# Editing a helical minibinder against a bacterial Hpt protein

A histidine stood out in the binding site of the target, a bacterial Hpt protein, whose family uses this amino acid to relay phosphoryl groups.

Target sequence: MMKLPLIDWEKCVELVSGNKDLAKNLLDLFFHHLPLSHNDITSAYDKKDFKRLSDQLHKLYGACCYCAVPTLTQAINQLSEAIKTKQDMMLEKLFQNLNQEIEAVKREYGKWSEEVL

Starting minibinder, 93 residues: SKPAILKAVRKALVANRKPVIDDLKSAELKDLEKVIKKGEKKLVKIGKKALRKAGIDPKKVEKEIKAIAAILTMKGIWNRDNPDEFLADLENQ

Co-folded model of the target and the binder:
């Protein structure tokens, strides 16, 4: 089974009916806001404010509906489900996995910006 | 002019965004993509209606209406609790 891409450009374009300029604009907006989202998620997790954490995960997931980032989307789902079902033993592992996926897509986006220019 | 037309569309979408943002805020993760797509369609309809009332054929800028709706919905998701930042972003368009 093929590995999922970090950023699925073909899917990003499909999500906006072939409008490549819009797909790029949405990606740029996503990655512009992603560090702010990550800081809010980390703050909520460190404070054990799981209501705020779930809200921040919901916001990030909504943004992922515009930008095909399948492994990050999976990480968001897994952490959100663990909070909802009170799988406290899994939370630290899933939080660290989310952090790793956020950094991975940021690095991948950085490569795209250099190649497209 | 086309820039003035698009500014009017953006203004109409911002003025009518709250029910769409409220629906997004209340949606479960499993339903969120579906609710987003419905919200975008509502905003596109609002933009087209605003142009028709102004005597402007929306077909001339339909692609741009859809793009504005997507951008506003995405920004609305992130800024749903901070309306002043959402309005400030409009000045950068």
């Amino acid at each position: 089974m093929m590995k999922l891409p970090l950023i699925d450009w073909e899917k990003c374009v499909e999500l906006v009916s072939g409008n490549k300029d819009l797909a790029k604009n949405l990606l740029d907006l996503f990655f512009h806001h992603l560090p702010l989202s990550h800081n809010d998620i980390t703050s909520a997790y460190d404070k054990k404010d799981f209501k705020r954490l779930s809200d921040q995960l919901h916001k990030l997931y909504g943004a992922c509906c515009y930008c095909a980032v399948p492994t990050l989307t999976q990480a968001i789902n897994q952490l959100s489900e663990a909070i909802k079902t009170k799988q406290d033993m899994m939370l630290e592992k899933l939080f660290q996995n989310l952090n790793q996926e956020i950094e991975a897509v940021k690095r991948e986006y950085g490569k795209w910006s250099e190649e497209v220019l | 002019s086309k820039p003035a037309i698009l500014k009017a569309v953006r203004k109409a979408l911002v003025a009518n965004r709250k029910p769409v943002i409220d629906d997004l805020k209340s949606a479960e993760l499993k339903d969120l993509e579906k609710v987003i797509k419905k919200g975008e369609k509502k905003l596109v309809k609002i933009g087209k209606k605003a142009l028709r009332k102004a005597g402007i054929d929306p077909k001339k800028v339909e692609k741009e209406i859809k793009a504005i709706a997507a951008i506003l919905t995405m920004k609305g998701i992130w800024n749903r609790d901070n309306p002043d930042e959402f309005l400030a972003d409009l000045e950068n368009q």

All structures and binding outcomes here were computed, and none was measured.

In the starting model, that histidine, target His58, hydrogen-bonded to binder Arg80 and the backbone of binder Ala27, while the binder's second and third helices lay across the neighboring surface. Each round tested one edit against the parent, meaning the best design so far.

## Round 1: E33P

According to the prediction, E33P made the binder no better or worse at holding the target. Binder Glu33, in the second helix, rested against target Cys65, and proline did the same, although binder Leu32 lost contact with target Gly62. The carboxylate seemed dispensable, but the parent stayed unchanged.

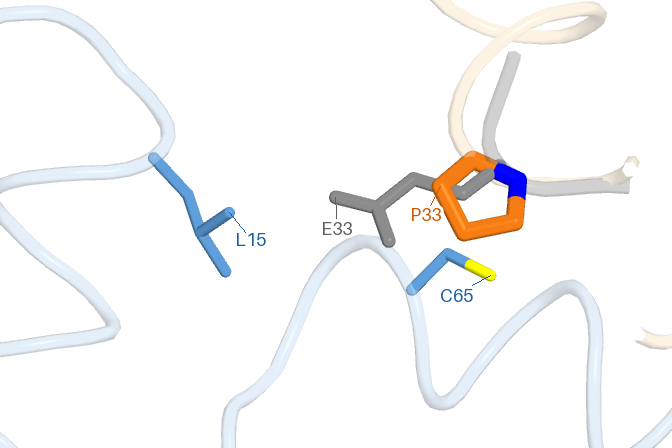
E33P beside target Leu15 and Cys65, with the old side chain gray, the new one orange and target residues blue. These views use one predicted model apiece and draw its polar contacts as dashes; some don't hold up in repeat predictions, and the text doesn't count them.

## Round 2: M74Q

M74Q versus the parent came out stronger in predicted binding. Binder Met74, in the third helix, had nestled among target Leu26, Leu29, Phe30, Ala63 and Tyr66. Glutamine still touched target Leu29 and Tyr66 and added hydrogen bonds to the backbone of Leu26 and Phe30.

Glutamine has about the reach of methionine, and its amide probably paid for burial by finding main-chain partners. The gain came despite a lost salt bridge between binder Asp81 and target Lys59, and M74Q was carried forward.

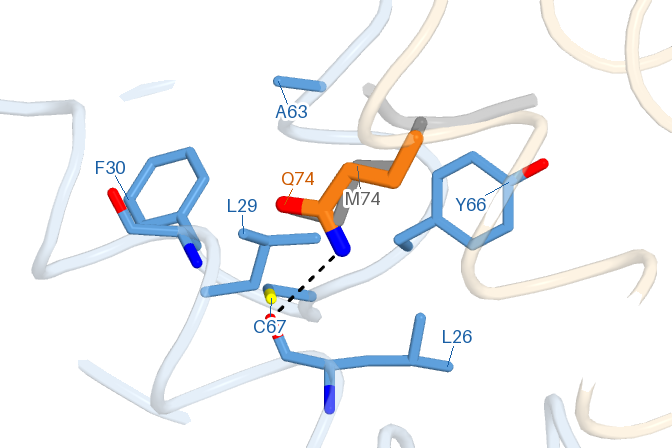
M74Q among target Leu26, Leu29, Phe30, Ala63 and Tyr66.

## Round 3: W78L

W78L was evaluated for its effect on binding, and the computed call was strongly unfavorable. Binder Trp78, in the third helix, filled a pocket lined by target Phe30, His33, Ser37, Lys59, Leu60 and Ala63. Leucine reached only target Leu29, His33 and Ala63, and binder Gln74 and Arg80 lost hydrogen bonds to the target backbone. Leucine was probably too small to replace the broad indole, and tryptophan stayed.

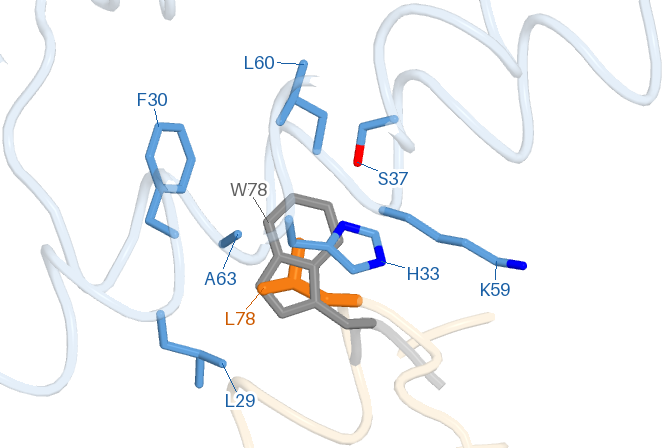
W78L with target Phe30, His33, Ser37, Lys59, Leu60 and Ala63.

## Round 4: I77M

If the binder took on I77M, its engagement with the target was expected to be impaired. Binder Ile77, in the third helix, lay against target Lys59, Gly62 and Tyr66. Methionine gave up the Tyr66 contact, binder Glu40 stopped packing against that ring, and binder Gln74 lost its bond to target Phe30. A flexible, unbranched chain may have supported this cluster less well. The edit was dropped.

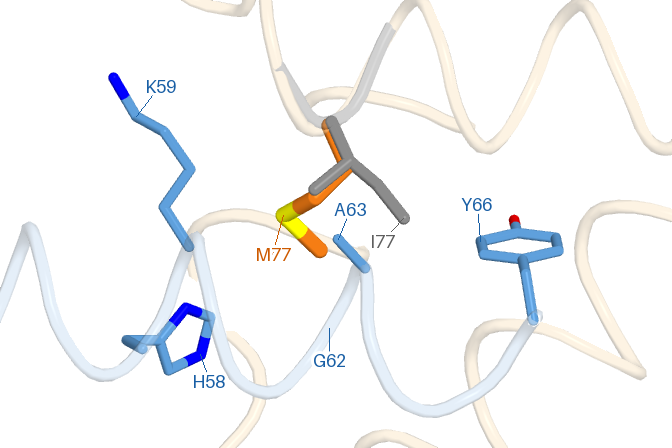
I77M near target Lys59, Gly62 and Tyr66.

## Round 5: K25S

In the K25S variant, the modelled interaction was greatly weakened. Binder Lys25, in the first helix, had only grazed target His58, yet with serine the binder could not be placed reliably on the target. The contacts did not explain so large an effect, though serine's lower helix propensity might have contributed. Lysine was retained.

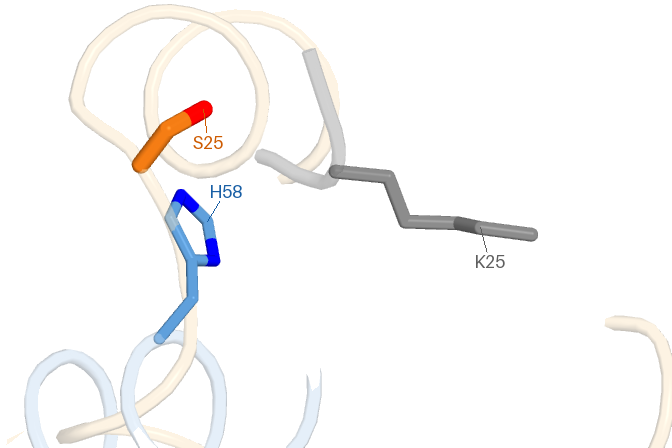
K25S near target His58, with the variant laid onto the parent's pose.

## Round 6: A27D

The predicted affinity of the A27D variant, set against the parent, came out far behind. Binder Ala27, in the loop between the first two helices, hydrogen-bonded through its backbone to target His58. Aspartate lost that bond and scarcely reached the histidine, suggesting that the larger, charged side chain disturbed the loop's approach. A regained contact between binder Glu33 and target Cys65 did not compensate, and alanine stayed.

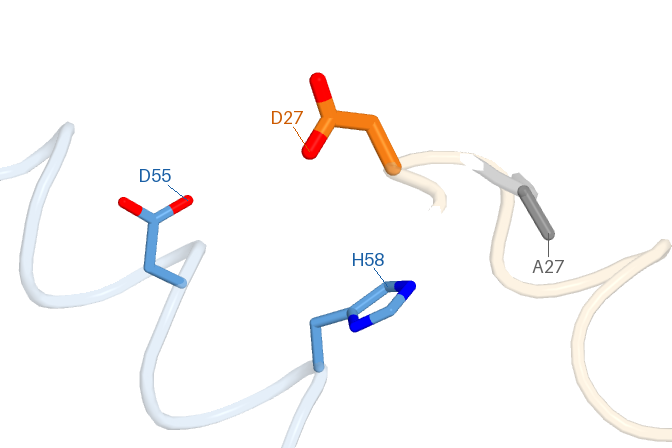
A27D near target Asp55 and His58, with the parent laid onto the new pose.

## Round 7: E40W

The prediction was that E40W made the binder worse at holding the target. Binder Glu40, in the second helix, both leaned on target Tyr66 and hydrogen-bonded to it. Tryptophan touched target Val16 and Tyr66 without that bond, and binder Gln74 traded its backbone partners for target Ala63. The added hydrophobic surface apparently did not repay the disturbed polar contacts, so the parent stood.

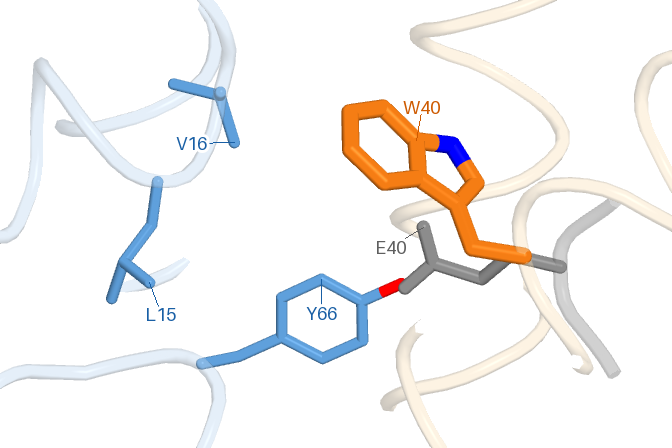
E40W beside target Leu15, Val16 and Tyr66.

## Round 8: I77V

Compared with the parent, I77V was predicted to bind more weakly. Valine kept target Lys59 and Gly62 but touched Ala63 in place of Tyr66, and binder Glu40 lost both its hydrogen bond and its packing with that tyrosine. Together with the methionine result, this suggested that the position needed isoleucine's length as well as its branching. Isoleucine remained.

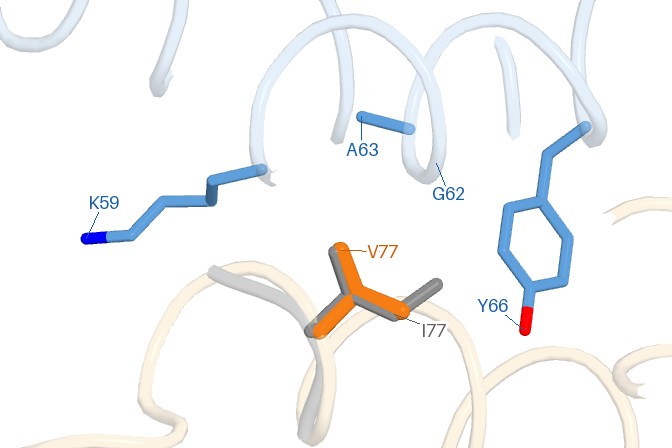
I77V with target Lys59, Gly62, Ala63 and Tyr66.

## Round 9: A27E

When A27E was assessed for binding, the predicted verdict was heavily unfavorable. Like aspartate, glutamate forfeited the backbone bond to target His58 and only brushed it. Binder Gln74 also lost its bond to target Phe30. Both replacements were acidic and larger than alanine, so charge and size could not be separated as causes. The edit was discarded.

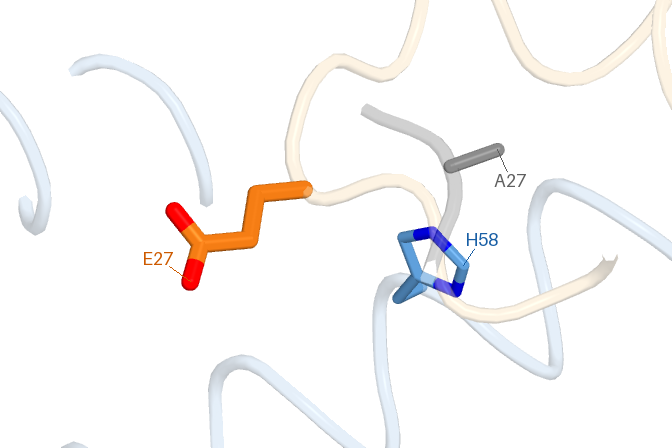
A27E beside target His58, with the parent laid onto the new pose.

## Round 10: R80T

With R80T in the binder, engagement with the target was expected to suffer. Binder Arg80, in the loop after the third helix, formed a salt bridge with target Asp55, hydrogen-bonded to its backbone and to His58, and lay along Lys59. Threonine merely skimmed target Lys59, presumably lacking the reach and charge to replace a guanidinium group. Arginine was kept.

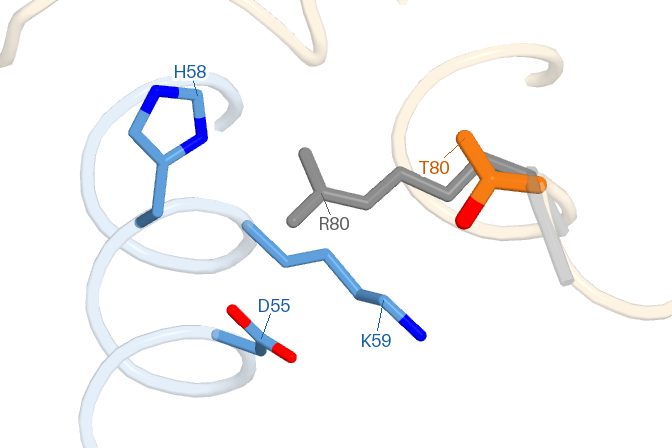
R80T with target Asp55, His58 and Lys59.

## Round 11: K75E

In the K75E variant, the computed interaction was preserved. Binder Lys75, in the third helix, touched target Leu29, and so did glutamate. Both have an aliphatic stem that can lie against a leucine, which probably explained the tolerance of a charge reversal. The edit was not adopted.

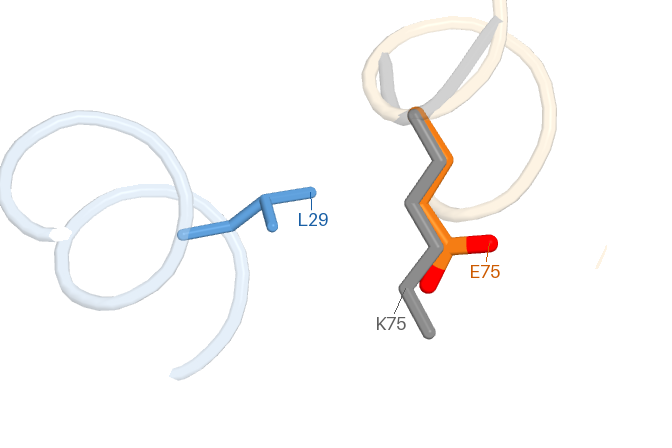
K75E beside target Leu29.

## Round 12: L24I

The modelled affinity of the L24I variant came out ahead of the parent's. Binder residue 24, in the first helix, made only glancing contact with target His58 as either leucine or isoleucine, so the contacts did not account for the gain. A subtle change in the binder's own packing near the Ala27 loop was one possibility. L24I+M74Q became the parent.

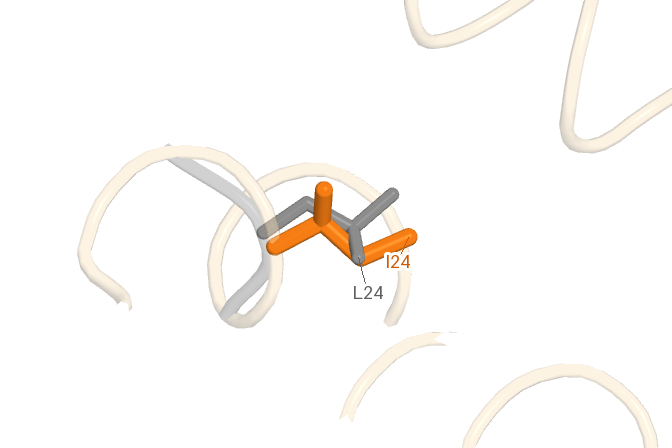
L24I, with no target residue close enough to be drawn.

## Round 13: E33P

On the new parent, E33P was predicted to leave the binder's hold about the same. Binder Glu33 now hardly reached target Cys65, whereas proline settled against it, and binder Asp89 gained a hydrogen bond to target His33. These additions seemed to matter little, and the edit was left out.

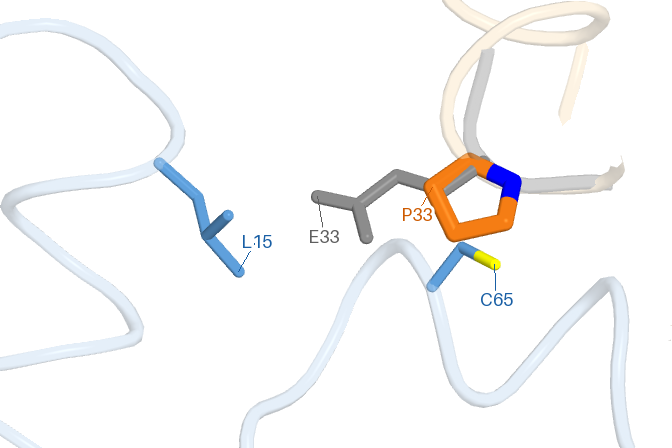
E33P next to target Leu15 and Cys65.

## Round 14: L29Q

L29Q versus the parent was equivalent in predicted binding. The binder's Leu29, in the second helix, rested on target His58 and Tyr61. Glutamine kept both and added hydrogen bonds to target Asn77 and Ser80, while binder Trp78 lost contact with target Lys59. The new bonds may only have repaid the cost of stripping water from the amide. The parent kept leucine.

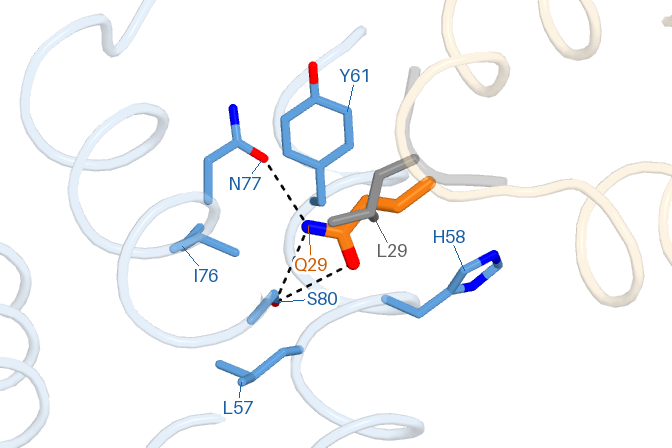
L29Q among target His58, Tyr61, Asn77 and Ser80.

## Round 15: Q74M

The reversion Q74M was evaluated for binding, and the computed call was unfavorable. Methionine recovered its original hydrophobic contacts but lost the bonds to the backbone of target Leu26 and Phe30. Binder Ala70 and Ile71 also lost contact with target Leu26. This agreed with round 2 and supported a role for the amide, so glutamine stayed.

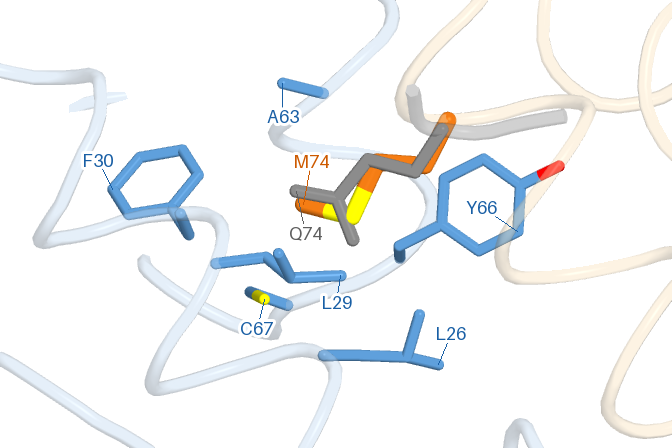
Q74M among target Leu26, Leu29, Phe30, Ala63 and Tyr66.

## Round 16: W78M

If the binder took on W78M, its engagement was predicted to be severely impaired. Of the pocket that tryptophan had filled, methionine touched only target His33 and Ala63, and binder Gln74 lost its bond to target Phe30. As with leucine, hydrophobicity seemed insufficient without the indole's size and shape. The edit was rejected.

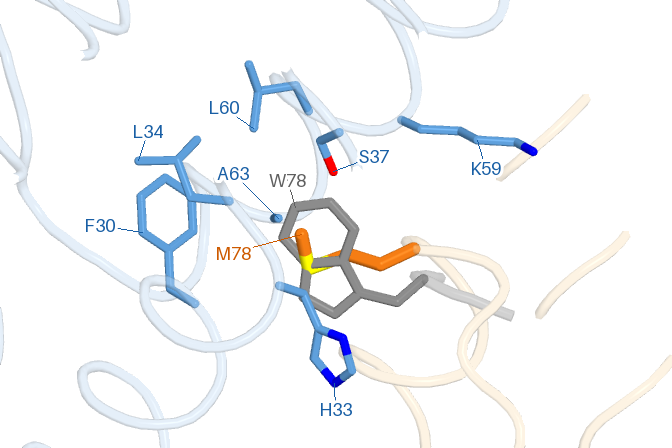
W78M with target Phe30, His33, Ser37, Lys59, Leu60 and Ala63.

## The best design and what the target favored

The best design overall was L24I+M74Q, which was predicted to bind better than the start and had a confidently modelled interface.

Final sequence: SKPAILKAVRKALVANRKPVIDDIKSAELKDLEKVIKKGEKKLVKIGKKALRKAGIDPKKVEKEIKAIAAILTQKGIWNRDNPDEFLADLENQ

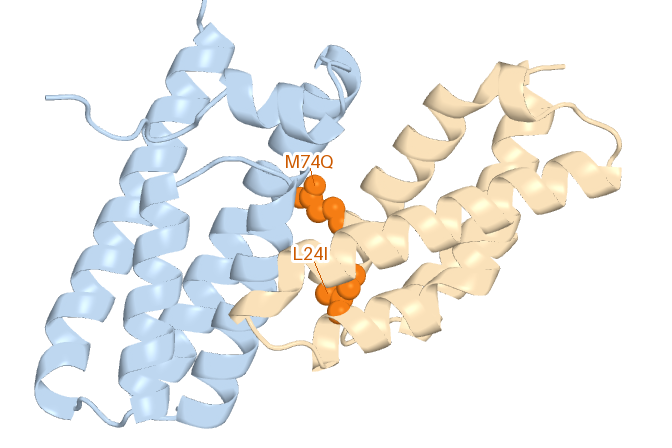
The whole final complex, with the target pale blue, the binder pale orange and the L24I and M74Q side chains as orange spheres.

The predictions favored a third helix carrying a large aromatic, Trp78, in the pocket around target Phe30 and Leu60, a branched Ile77 over target Gly62, and an amide, Gln74, bonded to the backbone of target Leu26 and Phe30. Around that core, they favored binder Glu40 as a polar partner for target Tyr66, with target His58 held between the backbone of a small Ala27 and the long side chain of Arg80. In the binder's first helix, Ile24 and Lys25 were preferred for reasons the contacts left open.

The edits to avoid, by these predictions, were smaller aliphatic residues at binder position 78, acids at 27 and serine at 25. Less costly but still unfavorable were methionine at 74, methionine or valine at 77, tryptophan at 40 and threonine at 80. Binder positions 29, 33 and 75 tolerated the replacements tried, and extra hydrogen bonds alone did not guarantee stronger predicted binding.